# Mutating a minibinder against a rosid glutathione transferase

The target was a glutathione transferase from rosids, possibly a single domain of it.

Target sequence: MGERGDVALVHACEEKLEKVFDVYEERLSKSSYLAGEAFTLADLSHLPGIRYLIDEVKLGHLVTERKNVNAWWKDISNRPAWKKLMSLASDY

Starting binder: HNTFSKKELKYLLYLLEFMELGAEFIRKIDKVMEEDDEEEEEEDEEEEEEDEEDEEKKKRRKRRKIAKLAKEHGKDHFRLQRKVNRQFRKLDQ

Predicted starting complex, target first:
Amino acid sequence: MGERGDVALVHACEEKLEKVFDVYEERLSKSSYLAGEAFTLADLSHLPGIRYLIDEVKLGHLVTERKNVNAWWKDISNRPAWKKLMSLASDY
Amino acid sequence: HNTFSKKELKYLLYLLEFMELGAEFIRKIDKVMEEDDEEEEEEDEEEEEEDEEDEEKKKRRKRRKIAKLAKEHGKDHFRLQRKVNRQFRKLDQ
């Protein structure tokens, strides 16, 4: 009984993530960045989490199958500010 | 293979919370874009000879609201990221 709940929980989480990325895709179809046409901290703060989603959880298709999210990701992940944030990532 | 480990499940749960905060931010941005026109119509009917300056003030007010939301969102995201990093102790590399 408890073990079947884990499979259902994972499936529900993945479905919710798809809906969330659809919200991102729609916003990014209207503007270059999340808060408008300028890069802000709201974009920067997403980078470590999405990196973990791609590398640790292997759900990168949520990004690559959405053109505007994918383009946004490529743009922000190549910026010097993101590289500085990654070098400051916790090693503790 | 097609099942998540305990560690991967924890990552998935934190990532869902992380991304939902972003969706909430987006909804707040959309609200600011939609609601500004309605509130302004109710408030200012007393002096109306400054149409050109009023448009510039509208734009400035909207930009300030959006900047505030972006700053608040960035703080919440960084706080959650620190939590995630601590709970995983360290990456093995």

All structures and mutation effects described here came from computation, not from experiment.

## Trial 1: L91F

Binder L91, on helix 2, had no stable contact with the target. In the presence of L91F, predicted binding appeared unaffected, so the starting design remained the incumbent (the best design so far). The phenylalanine did not engage the target either, which probably explains the tie.

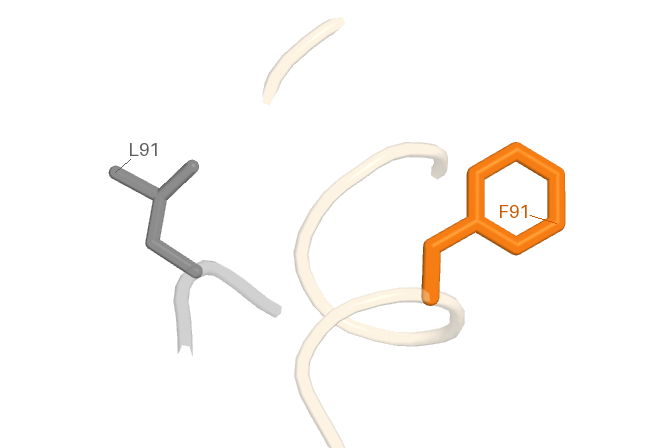
L91F with the old binder overlaid on the new pose, the old side chain gray and the new one orange; target residues, blue in close-ups, are too distant to be drawn here. These views use one predicted model apiece and draw its polar contacts as dashes; the description keeps to bonds found in a majority of the models.

## Trial 2: E8Q/L13S/M19Y/F25I

On binder helix 1, M19 nestled among target L17, V20, F21 and Y24, and F25 lay against target L34 and A42. Binder L13 grazed target C13, while E8 had no regular partner. These mutations probably left the binder holding the target far less tightly, and were dropped.

Y19 added target H46 and I50, and Q8 hydrogen-bonded to the target's E56 backbone, but S13 and I25 held on to nothing. Crowding by the tyrosine or lost hydrophobic contact could have been responsible.

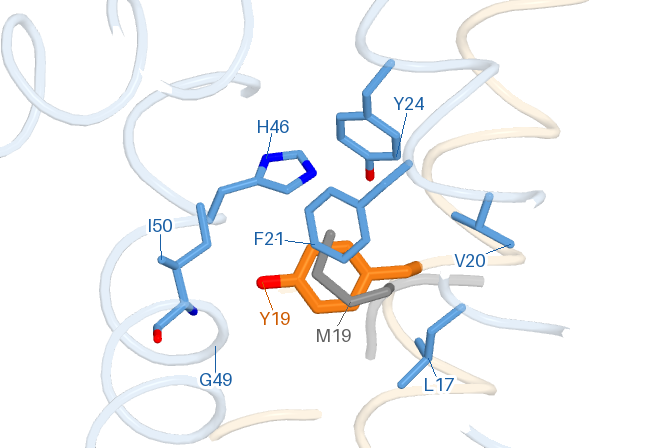
M19Y with target L17, V20, F21, Y24, H46, G49 and I50.

## Trial 3: Y11F/L12V/F18Y/A70H

Binder Y11 touched target Y52, E56 and V57; L12 touched V10 and C13; and F18 touched H46 and G49. Binder A70 skimmed target A35, T40 and A42. As a result of these mutations, much predicted affinity was lost, and the incumbent stayed.

The pose shifted. F11 met target G49 and Y52, V12 met C13 and V57, and H70 reached T40, while Y18 disengaged. With the whole binder displaced, no single mutation could be blamed.

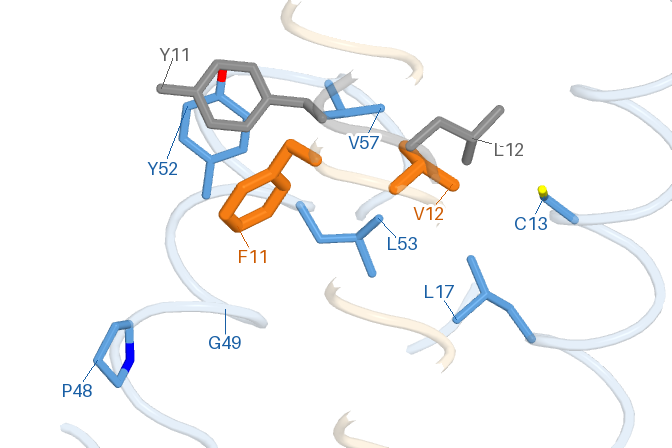
L12V and Y11F with target C13, L17, P48, G49, Y52, L53 and V57.

## Trial 4: D30N

Binder D30, on helix 1, formed a salt bridge with target R27. The takeaway for D30N was that predicted binding held steady, and the incumbent stood. The neutral amide only brushed the arginine. The bridge was apparently worth little, as is common when water competes for both charges.

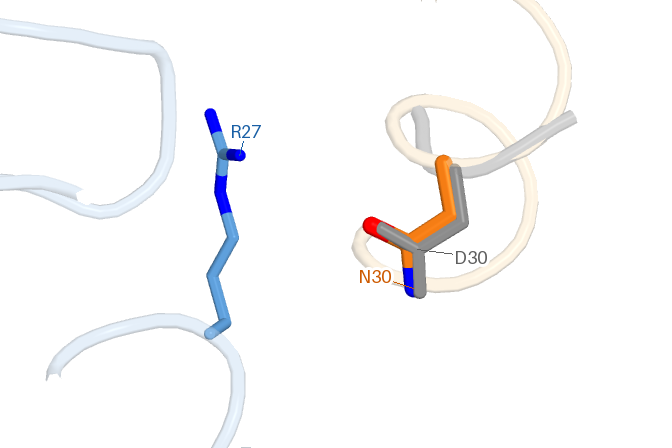
D30N beside target R27.

## Trial 5: F18A/H77Y

Binder F18 rested on target H46 and G49. On helix 2, H77 touched target S45 and H46 and hydrogen-bonded to both the side chain and backbone of S45. With F18A/H77Y present, modelled binding appeared diminished, and the pair was discarded.

A18 no longer reached the target, and Y77 kept its neighbors without the hydrogen bonds. Either loss could have mattered; tyrosine cannot place a polar atom where histidine does.

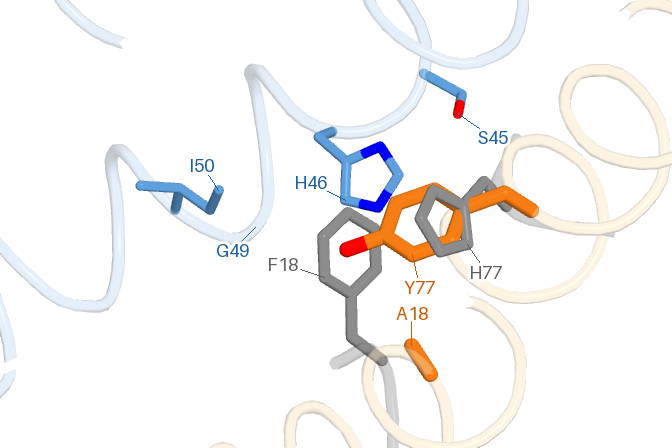
H77Y and F18A with target S45, H46, G49 and I50.

## Trial 6: R89V

Binder R89, late in helix 2, had no lasting target contact. R89V probably left the binder attached just as tightly, and was not adopted. The valine was also out of contact, so the target seemed indifferent to this charge.

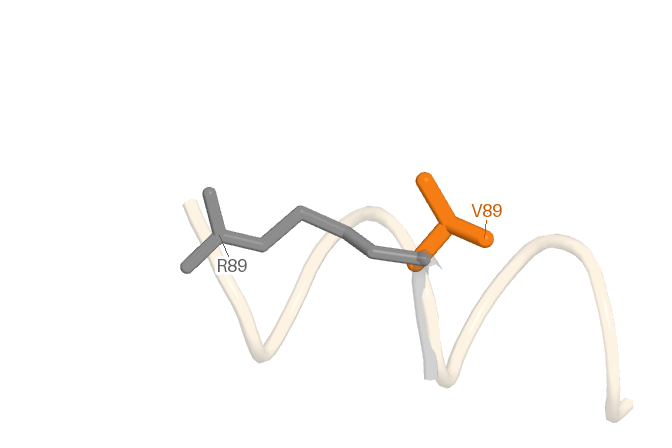
R89V, with no target residue near enough to draw.

## Trial 7: L13M/L16A/G22L/A23P

Binder L16 leaned on target K16 and L17. The other sites made glancing contacts: binder L13 with target C13, G22 with Y24 and H46, and A23 with V20, V23 and Y24. Predicted affinity fell sharply as a result of this set, which was rejected.

M13 and A16 kept their partners, L22 pressed against target V23, Y24 and L34, P23 grazed V23, and the pose moved. Proline lacks the amide hydrogen a helix needs, and leucine needs much more room than glycine, so either might have disturbed the seating of helix 1.

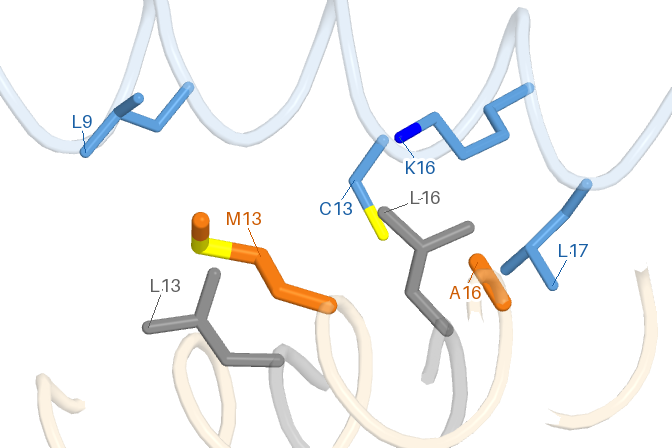
L16A and L13M with target L9, C13, K16 and L17.

## Trial 8: E8K/G22V/A23M/G74Y

Binder E8 had no fixed partner, G22 and A23 sat lightly against the target around Y24, and G74 skimmed target L41 and S45. The upshot was that predicted binding deteriorated badly, leaving the incumbent in place.

K8 touched target V10 and V57 and formed a salt bridge with E14. V22 met target Y24 and H46, M23 met V23, and Y74 grazed L41. The pose shifted again, suggesting that at least one of the small residues had left room for a close approach.

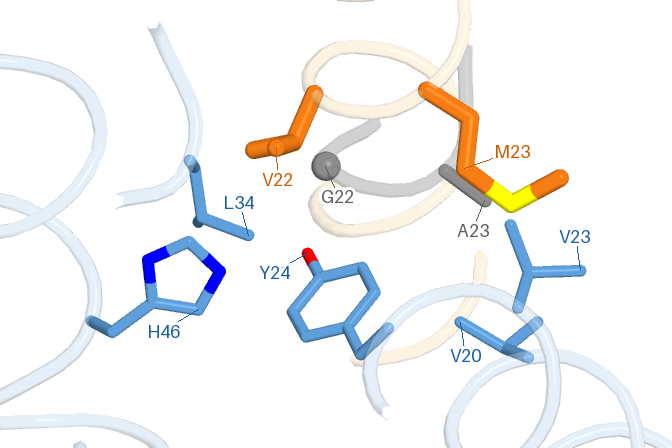
A23M and G22V with target V20, V23, Y24, L34 and H46.

## Trial 9: M33D

Binder M33 made only slight contact with target R27. In the presence of M33D, computed binding appeared unchanged, and the methionine was kept. D33 formed a salt bridge with that arginine, although binder N85 lost its hydrogen bond to target Y52. Pairing with R27 again seemed to count for little.

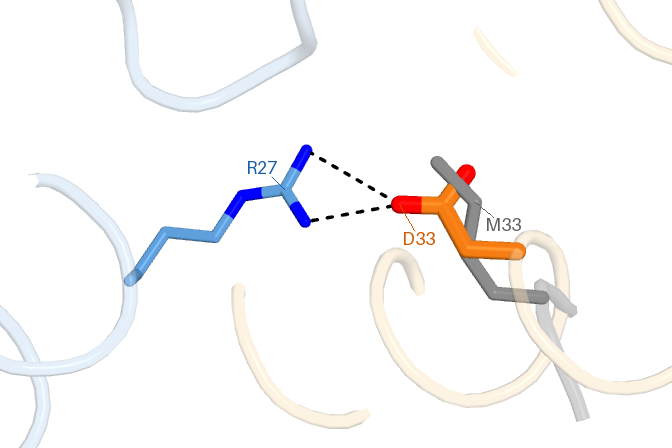
M33D beside target R27.

## Trial 10: L12I/I26F

Binder L12 contacted target V10 and C13, and I26 lay among target V23, Y24, R27 and L34. L12I/I26F probably left binding just as tight, so the incumbent held. I12 switched to target V57, while F26 kept the same partners. Both sites apparently accepted another hydrophobic shape, unless opposite effects cancelled.

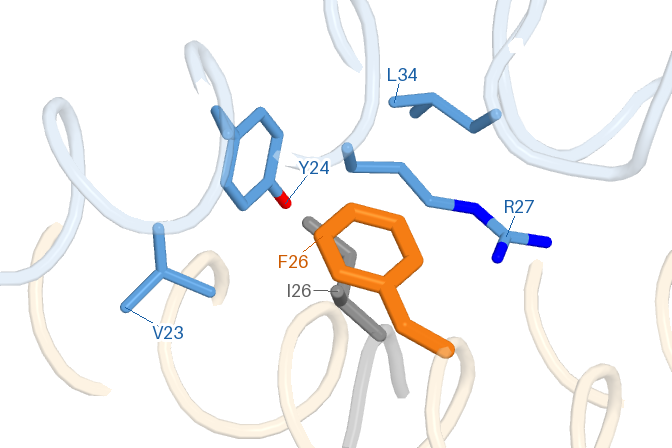
I26F with target V23, Y24, R27 and L34.

## Trial 11: D30S

This trial returned to binder D30 and its salt bridge with target R27. As a result of D30S, predicted affinity was neither gained nor lost, and the aspartate stayed. Serine made no persistent contact, further evidence that the bridge was dispensable.

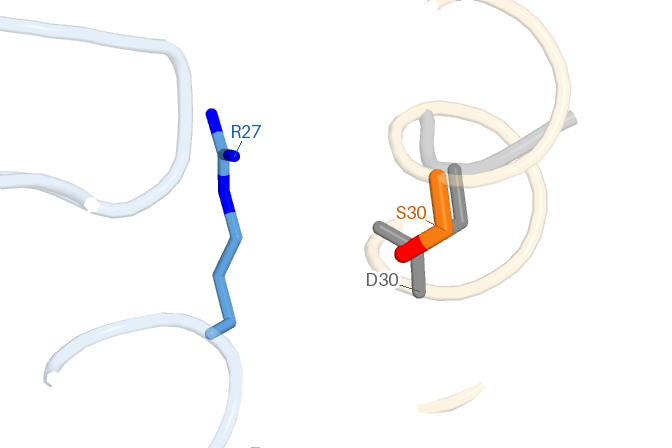
D30S beside target R27.

## Trial 12: R27L/D30E

The binder's own R27 had no regular target contact, while its D30 paired with the target's R27. The takeaway here was that modelled binding held level, and neither mutation was retained. L27 stayed clear of the target. The longer E30 lay along target R27 and bridged to target K30 instead, apparently an even trade.

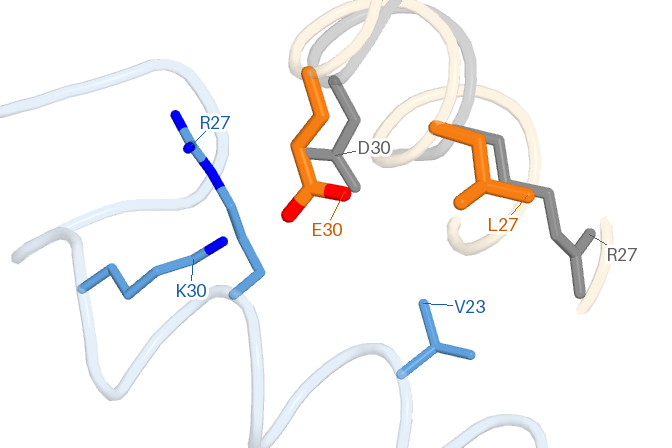
D30E and R27L with target V23, R27 and K30.

## Trial 13: Y11R

Binder Y11, on helix 1, lay against target Y52, E56 and V57. In the presence of Y11R, predicted binding appeared enhanced, and this design became the incumbent.

R11 rested against target Y52 and hydrogen-bonded to it, while binder N85 gave up its own bond to that tyrosine. Arginine offers a long, flexible chain and a flat, hydrogen-bonding tip, which may have suited the tyrosine better. No salt bridge with target E56 was seen.

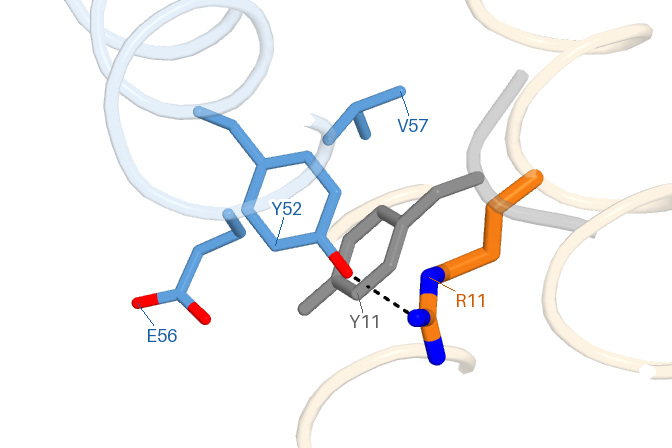
Y11R with target Y52, E56 and V57.

## Trial 14: L12V/H73F

In the new incumbent, binder L12 touched target V10 and C13, and H73 on helix 2 touched target A42. L12V/H73F probably left the binder gripping the target more tightly, and both were carried forward with R11.

V12 turned to target V57 and L59, and F73 covered H46 as well as A42. Binder N85 also regained its hydrogen bond to target Y52. A larger nonpolar ring plausibly fitted the A42 patch better, though the two mutations were not tested separately.

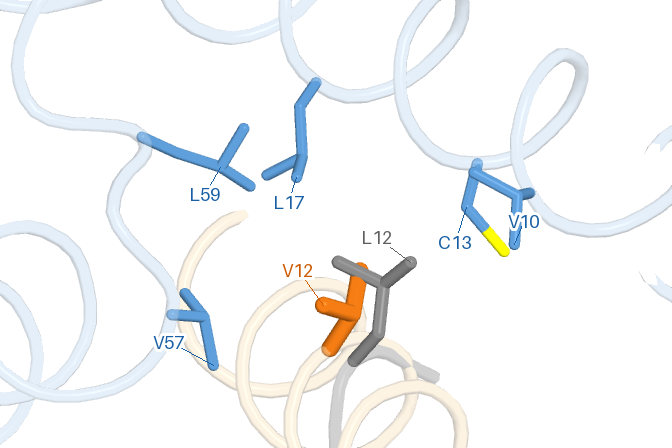
L12V with target V10, C13, L17, V57 and L59.

## Trial 15: F4D/F25L/K71Q/R82M

Binder F4, in the N-terminal loop, touched target V10, and F25 touched L34 and A42. Binder K71 grazed target L41, and R82 contacted target Y92. No predicted affinity was gained or lost through this set, so the incumbent remained.

D4 and M82 let go of the target, L25 only skimmed A42, and Q71 still grazed L41. Binder S5 gained a hydrogen bond to target D6, which may have compensated. Neither phenylalanine looked indispensable.

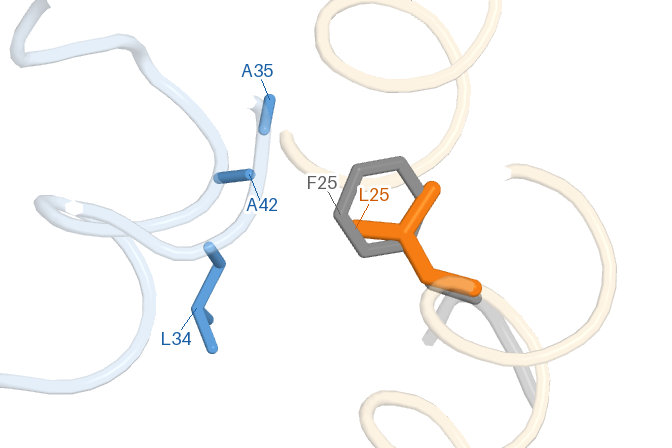
F25L with target L34, A35 and A42.

## Trial 16: I29L/F73H

Binder I29 leaned on target R27, and F73 covered target A42 and H46. The bottom line for I29L/F73H was that predicted binding deteriorated, and the pair was dropped.

L29 moved to target A35, and the restored histidine kept only A42. Together with trial 14, this pointed to phenylalanine at 73 being useful, although I29L could have contributed to the decline.

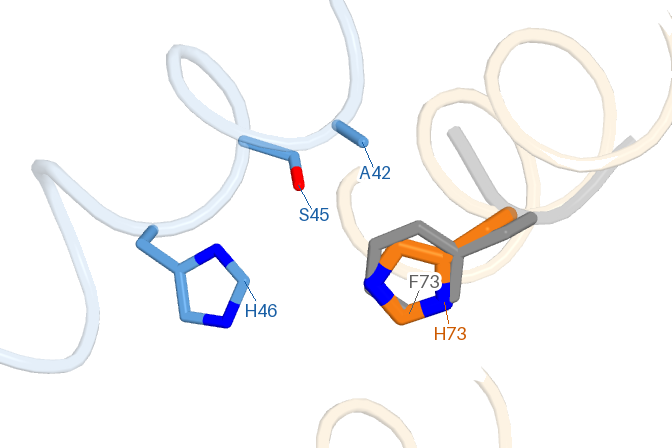
F73H with target A42, S45 and H46.

## Trial 17: V12S

Binder V12 sat against target V57 and L59. With V12S present, modelled binding appeared unaffected, and valine was kept. S12 touched target C13 instead. That a small polar residue did about as well suggested that valine's hydrophobic contacts were not the main source of the gain in trial 14.

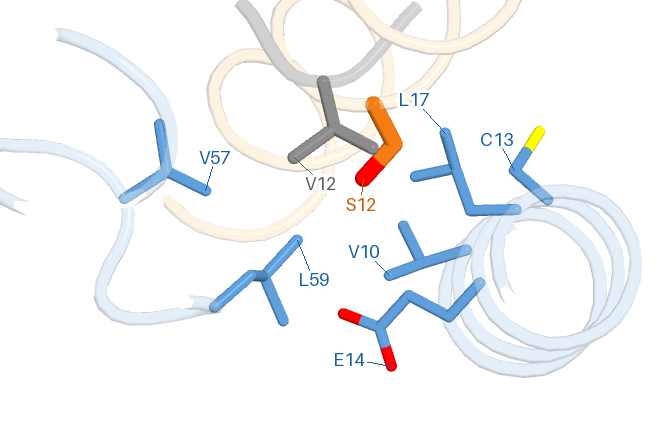
V12S with target V10, C13, E14, L17, V57 and L59.

## Trial 18: F4Y/L9A/L15N/L16V

Binder F4 touched target V10, and binder L9 touched the target's L9. Binder L15 lay among target G49, Y52, L53 and V57, and L16 against K16 and L17. These mutations probably left the binder more tightly bound, and all four entered the incumbent.

Y4 spanned target V10 and V57, A9 met D6, and V16 added C13. N15 kept target G49 and L53 and hydrogen-bonded to the G49 backbone, while binder F18 lost its contacts with H46 and G49. Glycine leaves its backbone accessible to a short amide side chain, which may have helped, but no mutation was isolated.

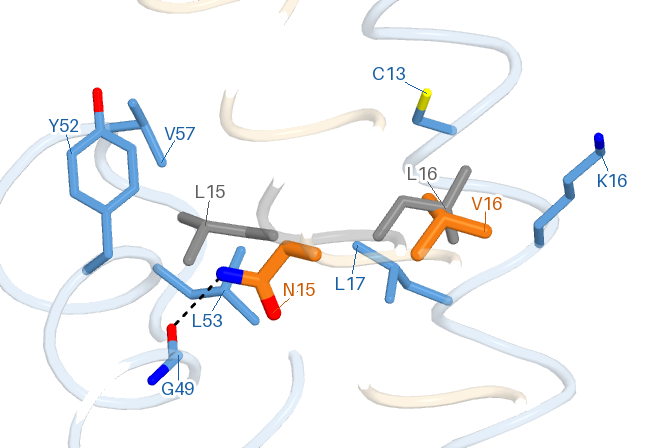
L15N and L16V with target C13, K16, L17, G49, Y52, L53 and V57.

## Trial 19: E8F

Binder E8 now rested against target V57. As a result of E8F, predicted affinity was lost, and the glutamate stayed.

F8 touched target V10 and V57, and binder F18 recovered its contacts. However, binder N15 lost its hydrogen bond and contact with target G49, and V12 lost L59. The ring may have nudged helix 1 out of its better arrangement.

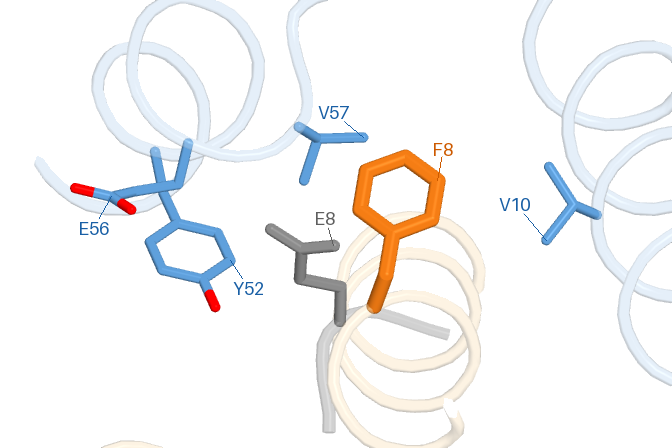
E8F with target V10, Y52, E56 and V57.

## The resulting design

The best design came from trial 18 and carried F4Y/L9A/Y11R/L12V/L15N/L16V/H73F. It was predicted to bind far better than the start, with a confidently modelled interface.

Final binder: HNTYSKKEAKRVLYNVEFMELGAEFIRKIDKVMEEDDEEEEEEDEEEEEEDEEDEEKKKRRKRRKIAKLAKEFGKDHFRLQRKVNRQFRKLDQ

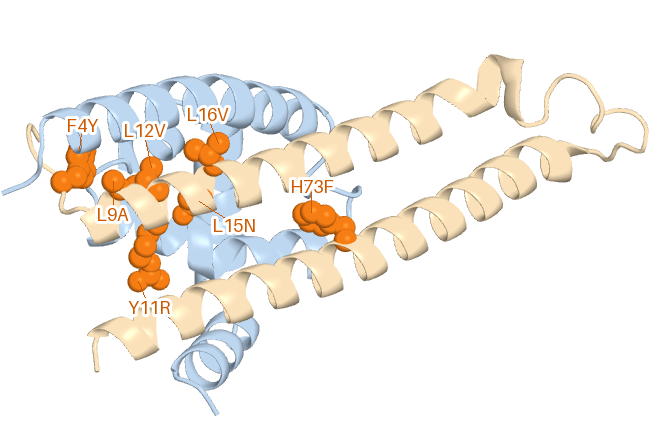
The whole final complex, with the target pale blue, the binder pale orange and the side chains that differ from the start as orange spheres.

## What this target wants from a binder

The predictions favored a mostly hydrophobic helix 1 face, with binder V16, M19, F25 and I26 covering the target from C13 to Y24 and around L34 and A42. Near target Y52, they favored arginine over tyrosine at binder 11, the only gain traced to a single mutation, although its hydrogen bond came and went between models. Asparagine at 15, bonded to the target's G49 backbone, was favored as part of a set with Y4, A9 and V16.

On binder helix 2, the models favored a nonpolar ring at 73 against target A42 and H46, and keeping H77 hydrogen-bonded to S45. Binder F78 and Q81 also engaged the target around S45, but were never varied.

The predictions argued against phenylalanine at binder 8 and, from combined mutations only, against bulk at 22, 23 and 74, proline at 23 and tyrosine at 19. Binder 12 tolerated several side chains, while salt bridges to target R27 and mutations at binder 89 and 91 made little predicted difference.